# Reshaping a minibinder's interface with thioredoxin

The target was thioredoxin from Lentisphaerae bacterium ADurb.Bin242, a member of a family of small redox proteins.

Target sequence: MSLQNKITVIKFTRKNCGPCRTLEWILEGIENSLPGVEFIHFDAEENPEKTEKYEVRSVPLILIESNGEVLRHLSGIISREKLLRTIGEVISESGT

Starting minibinder, 64 residues: MRKVTYEEFKEMFGEEDAREFVRLMKESPERGYEYAEKLAKKKGGEEYREVARFFFNYYLDNNS

Predicted starting complex, target first:
Amino acid sequence: MSLQNKITVIKFTRKNCGPCRTLEWILEGIENSLPGVEFIHFDAEENPEKTEKYEVRSVPLILIESNGEVLRHLSGIISREKLLRTIGEVISESGT
Amino acid sequence: MRKVTYEEFKEMFGEEDAREFVRLMKESPERGYEYAEKLAKKKGGEEYREVARFFFNYYLDNNS
């Protein structure tokens, strides 16, 4: 009997956001490197309930969840390598 | 995993543009992104866009 850990990467952006466009460019195609990780994108202005639930104070913001629990938050522009490394940490922590 | 060094970026885009890109990256990642997008558009083709993106990511990883 085993539970499968569900890893979800949630990205919050908004319209008219230069840093958000920059992050999108950095991360273009990243989901192809991580089959089995769910990627979800919310526009913070279109999703006020999600924005409030996750206490989003500024965008862009990346949250990494394992089984619905937020384990990491990454604010602003981050490198592709940093995101991949952080996701790997969550996967490892969740698989023990 | 693709790695684009400063020398490769310079070879493809020219020394003046490579120096300006690095200068703008030091001001902010957003300024660097906008300049790289401009350079790639001027050259045309997806190859230039990809090289610019990969060098941008390389720079961030080594300077953050």

The site on the target comprised a helical stretch bearing G18, P19, R21, T22, W25 and I26, the loop residue E28, and a loop (I77 to S79) leading into a helix with R80, E81 and R85. The binder faced it with helices 3 and 4.

All structures and outcomes here were predicted by computation, and none was tested experimentally. Each mutant was compared with its parent, the best design at that point.

## The two helices around target W25

Y33L+F56I, which changed one aromatic residue in each of these binder helices, was strongly disfavored by the calculation. Y33 in helix 3 had rested against target T22 and W25, while F56 in helix 4 had touched both and also I26. The mutant could not be placed reliably, perhaps because the smaller aliphatic side chains covered this surface poorly.

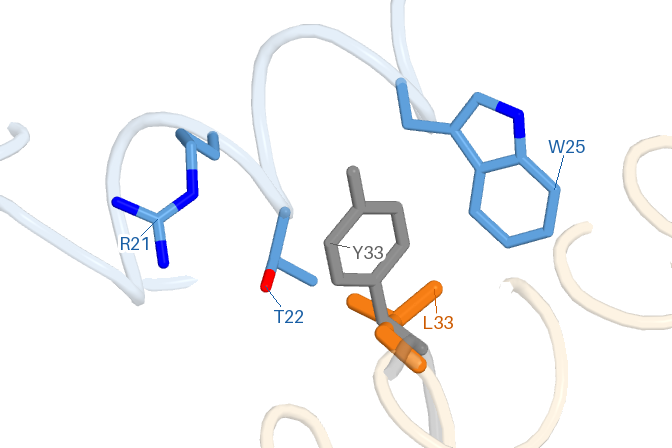
Y33L overlaid on the parent's pose, with the old side chain in gray, the new one in orange and target R21, T22 and W25 in blue. Dashes in these pictures mark polar contacts in a single prediction; some don't hold up in repeat predictions, and the text doesn't count them.

With Y33V+R53Y, predicted affinity fell sharply. Binder R53, in helix 4, had lain against target W25 and E28, close to the like charge of R80. Tyrosine would remove that repulsion along with any attraction to E28, but no dependable pose emerged, and its effect could not be separated from that of the lost ring at 33.

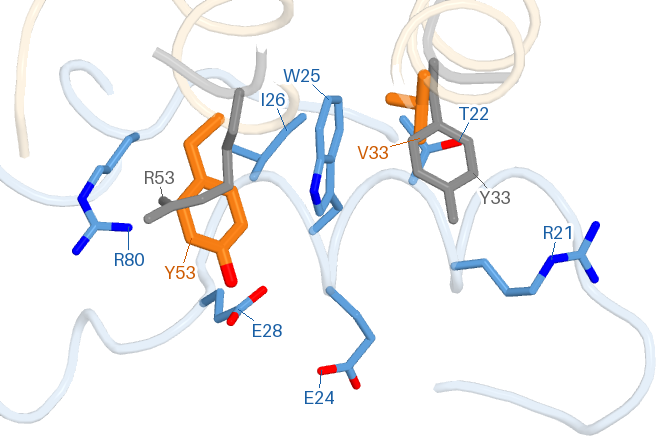
Y33V+R53Y overlaid on the parent's pose, near target T22, W25, E28 and R80.

Y33L+A52M was expected to be a much weaker binder. Both original residues had touched target W25, A52 doing so from helix 4. The binding mode became uncertain, so a longer side chain on one side of the tryptophan apparently did not compensate for a smaller one on the other.

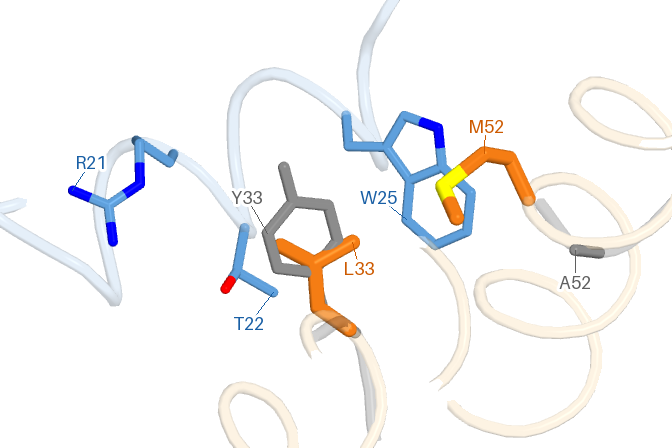
Y33L+A52M superimposed on the parent's pose, beside target R21, T22 and W25.

The calculation strongly disfavored R53E+N57D, both in helix 4. R53 had contacted target W25 and E28, whereas N57 had only grazed I26 and R80. Acidic groups might complement target R80, but they could also repel E28. Without a reliable pose, that explanation remained an inference.

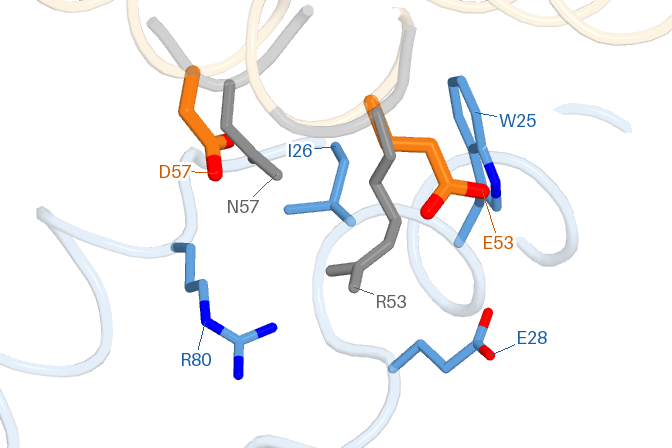
R53E+N57D overlaid on the parent's pose, with target W25, I26, E28 and R80.

Predicted affinity dropped steeply for P29L+F56L. P29, in helix 3, had leaned on target I77, and F56 had covered T22, W25 and I26. Both replacements were nonpolar, yet the mutant had no trustworthy placement, suggesting that shape mattered as well as hydrophobicity.

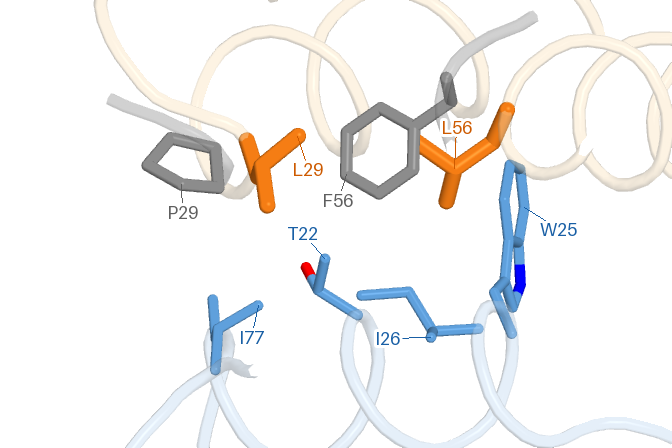
P29L+F56L with target T22, W25, I26 and I77.

R53V+N57E was expected to bind far more weakly. Valine lacks the long arm with which R53 had reached target W25 and E28, and it suits helices less well. Glutamate added a charge where N57 had brushed target I26 and R80. Either could have contributed to the loss of a well-defined pose.

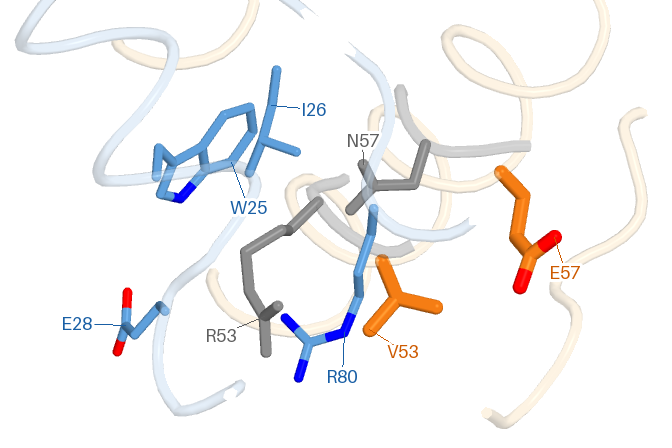
R53V+N57E superimposed on the parent's pose, near target W25, I26, E28 and R80.

F56M alone lowered predicted affinity. A flexible thioether replaced the ring that had met target T22, W25 and I26, and the binder's placement became uncertain. In this parent, the ring may have helped to seat helix 4. The starting design remained the parent.

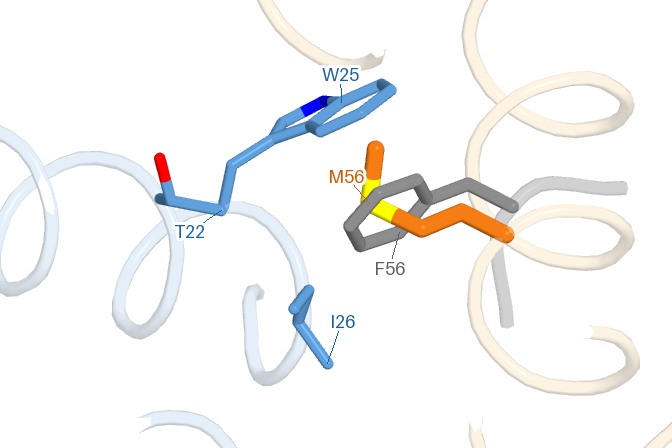
F56M beside target T22, W25 and I26.

## The edge near target G18 and I77

E30T+S64Q raised predicted affinity and became the parent. In helix 3, E30 had touched target G18 and P19, while T30 kept only G18. At the binder's C terminus, S64 had lacked a steady partner, but the longer Q64 formed a hydrogen bond to the backbone of target I77. Binder D61 also gained a salt bridge with target R85 and lost its close approach to the like charge of E81. These polar changes plausibly helped, although neither mutation was tried alone.

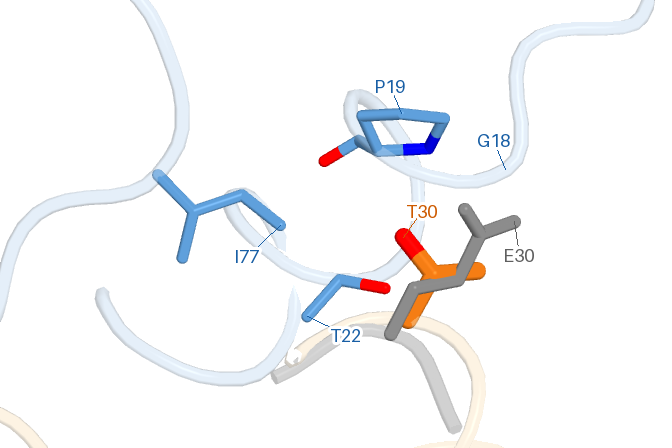
E30T with target G18, P19, T22 and I77.

## The face of target T22, W25 and I26

A52Y was heavily disfavored by the calculation. The alanine's methyl group had sat against target W25, and the mutant yielded no credible pose. There was probably too little room for a phenol ring.

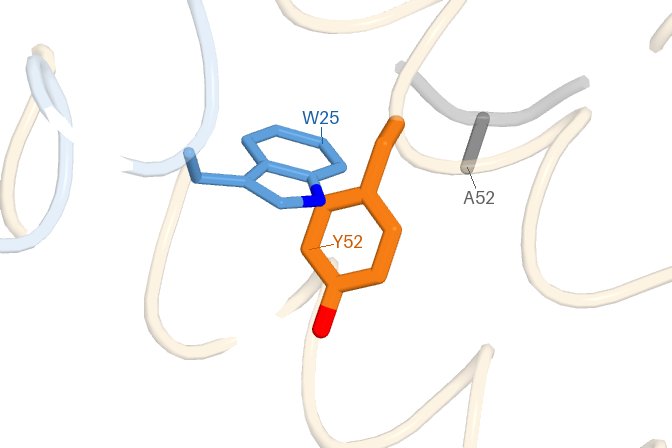
A52Y overlaid on the parent's pose, next to target W25.

T5S+Y33H was expected to be a stronger binder, and both mutations were carried forward. Binder position 5, in a loop, had no steady target contact before or after. H33 kept the tyrosine's contacts with target R21, T22 and W25 and added a hydrogen bond to T22, although binder A52 lost touch with W25. Histidine combines a flat ring with hydrogen-bonding nitrogens, which suits a patch with a hydroxyl beside a tryptophan, but this pair did not isolate its contribution.

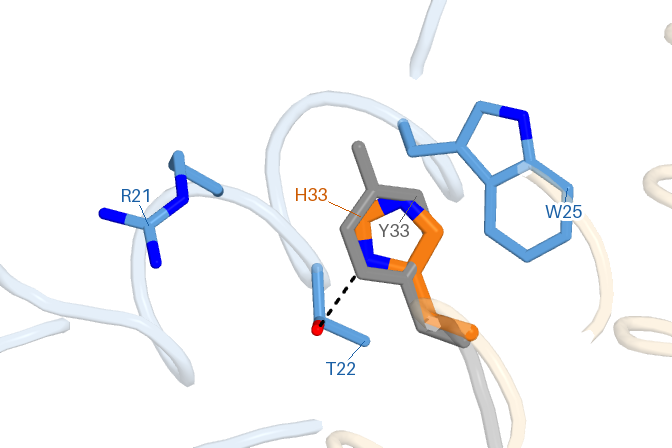
Y33H beside target R21, T22 and W25.

With H33L, predicted affinity fell steeply. Leucine could supply neither the ring that had lain against target R21, T22 and W25 nor the hydrogen bond to T22, and the complex was no longer modelled with confidence.

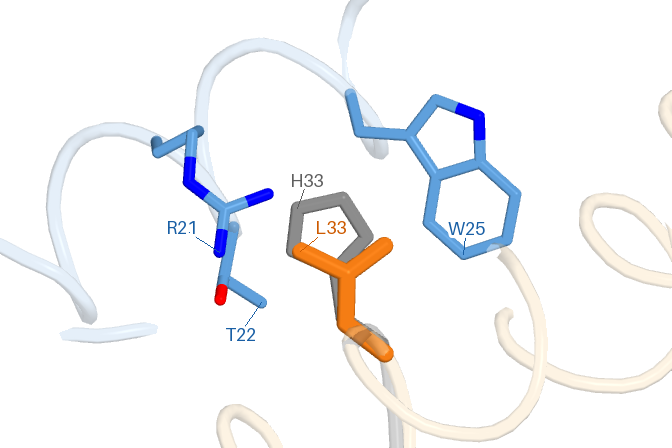
H33L with target R21, T22 and W25.

F56M, tried again in the current parent, was favored by the calculation and retained. M56 kept target W25 and I26 but gave up T22. Around it, binder R49 and A52 gained contact with target W25, and binder R53 with I26, while binder D61 lost its hydrogen bond and packing with target S79. Methionine's flexibility may have let helix 4 settle differently. Because the same mutation had been disfavored in the starting design, its value apparently depended on the changes made in between.

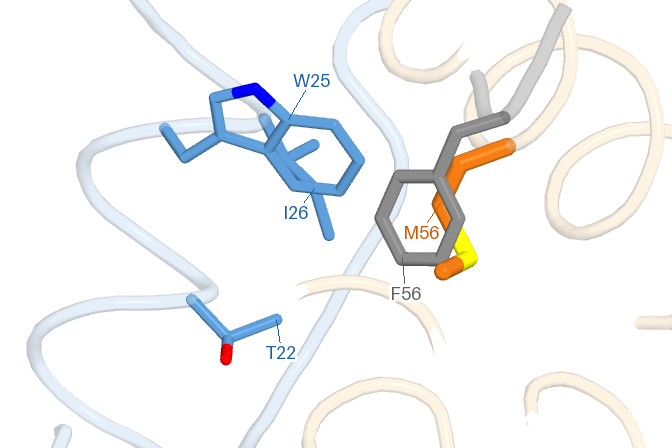
F56M near target T22, W25 and I26.

E34Q+A52V was expected to be a far weaker binder. E34, in helix 3, had only skimmed target R21, while A52 had touched W25. No reliable pose was found. Crowding by valine would fit the other enlargements at 52, though removing a negative charge near target R21 could also have mattered.

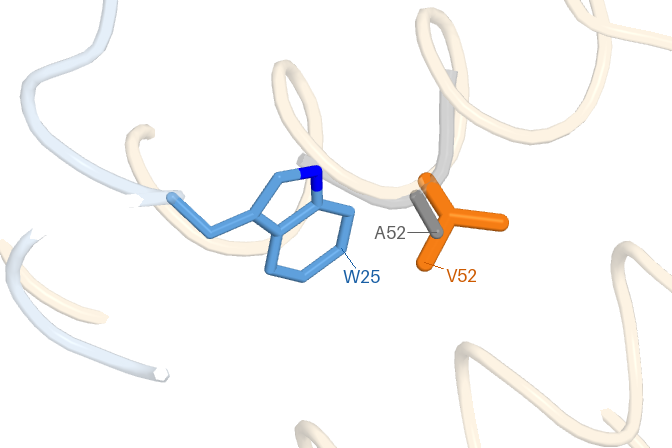
A52V next to target W25.

## Binder helix 3 along target R21 to W25

Repeated in the parent carrying M56, H33L was strongly disfavored. Leucine still touched target R21, T22 and W25, and binder E37 even gained a salt bridge with R21, but the hydrogen bond from position 33 to T22 was gone. Covering the same residues was apparently not enough.

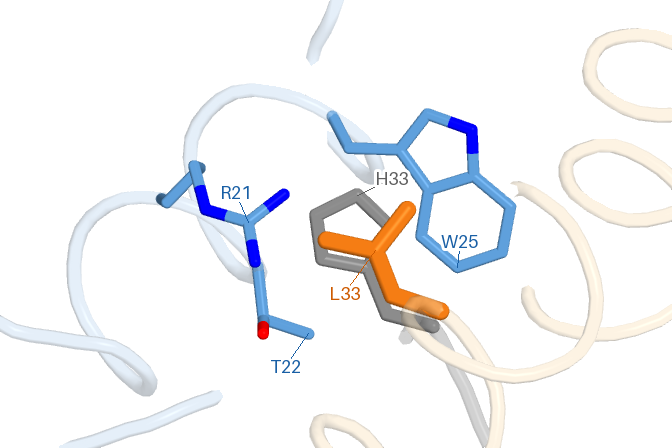
H33L alongside target R21, T22 and W25.

M1Q+H33Y brought a large fall in predicted affinity. The binder's N-terminal M1 had rested on target R80, whereas Q1 barely reached E81. Tyrosine preserved the packing against target R21, T22 and W25, but the hydrogen bonds to T22 from binder positions 33 and 30 both disappeared. Binder D61 regained its bond to target S79, which did not offset the losses. The result fitted a preference for histidine, though M1Q may have shared the cost.

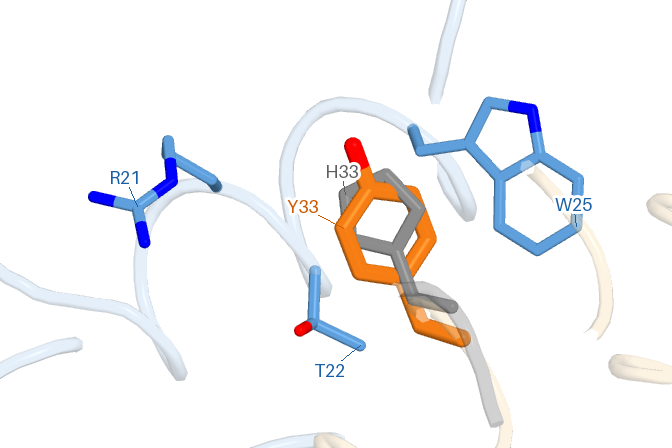
H33Y with target R21, T22 and W25.

A36G, in helix 3, was expected to be a weaker binder. Removing the methyl group ended this position's contact with target W25, and binder R49 lost its packing on that ring too. Glycine may also have made the helix less stable.

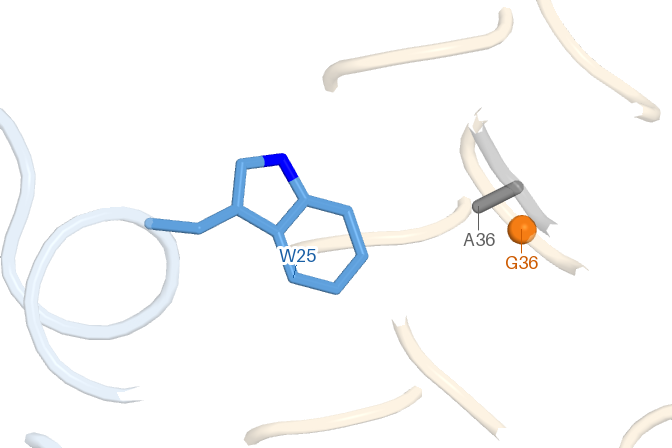
A36G beside target W25.

## Binder helix 4 toward target E28 and S79

The calculation disfavored H33F+R53K. Phenylalanine maintained the contacts with target R21, T22 and W25 but could not hydrogen-bond to T22. K53 kept the arginine's contacts with target W25 and I26 and its salt bridge with E28, while losing the packing on E28 and the closeness to R80's charge. Elsewhere, binder E50 came near the like charge of target E28, and binder A36 lost contact with W25. The missing hydrogen bond matched the other replacements of H33, but lysine's share was unresolved.

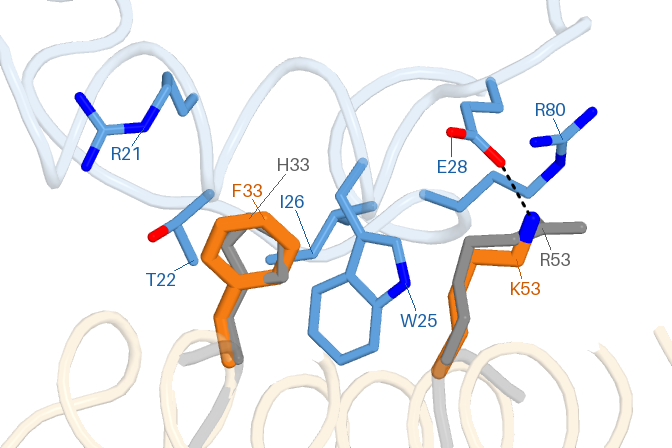
H33F+R53K with target R21, T22, W25, I26, E28 and R80.

For R49N+L60N, both in helix 4, predicted affinity fell sharply. R49 had lain against target W25 and formed a salt bridge with E28, and L60 had covered I26 and S79. Short, neutral, polar asparagine is a poor substitute in either role, which may explain why the mutant could not be placed with confidence.

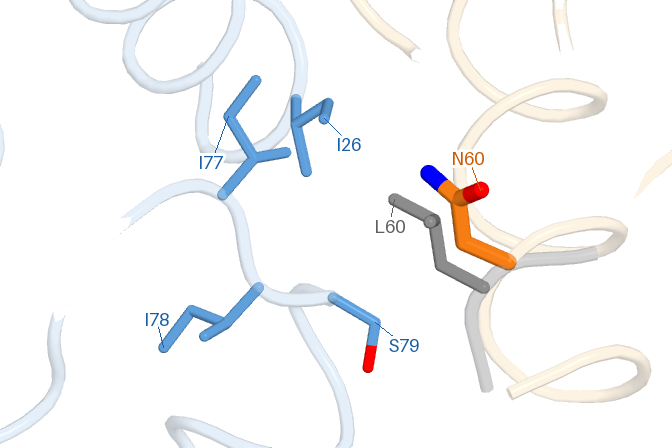
L60N overlaid on the parent's pose, near target I26, I77, I78 and S79.

## The whole interface

The best design overall carried T5S+E30T+Y33H+F56M+S64Q. It was expected to be a much stronger binder than the starting design, and its interface was modelled with confidence.

Final sequence: MRKVSYEEFKEMFGEEDAREFVRLMKESPTRGHEYAEKLAKKKGGEEYREVARFFMNYYLDNNQ

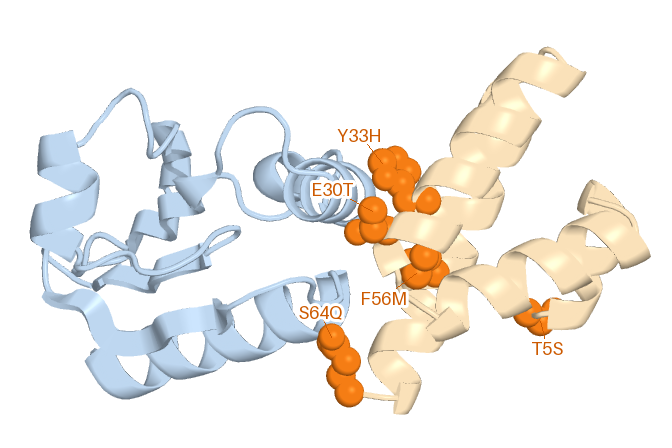
The final complex, with the target in pale blue, the binder in pale orange and the side chains that differ from the start as orange spheres.

The predictions favored a binder that enclosed target W25 and I26 while offering hydrogen bonds to T22. Histidine at binder position 33 both packed and hydrogen-bonded, with T30 as a second partner for target T22. Alanines at 36 and 52 fitted closely against the tryptophan. Position 56 suited a hydrophobic side chain, with methionine preferred to phenylalanine only in the later background.

Around this core, the favored design kept long, positive side chains at 49 and 53 to span target W25 and E28, and nonpolar P29 and L60 against target I77 and I26, respectively. Binder N57 and Q64 bonded to the target backbone, and binder D61 paired with target R85. Support for these positions was less direct, coming from modelled contacts and paired mutations.

The predictions argued against leucine or a larger ring in place of H33, glycine at 36 and extra bulk at 52. They also disfavored every pair of mutations that removed the binder's positive charge at 49 or 53.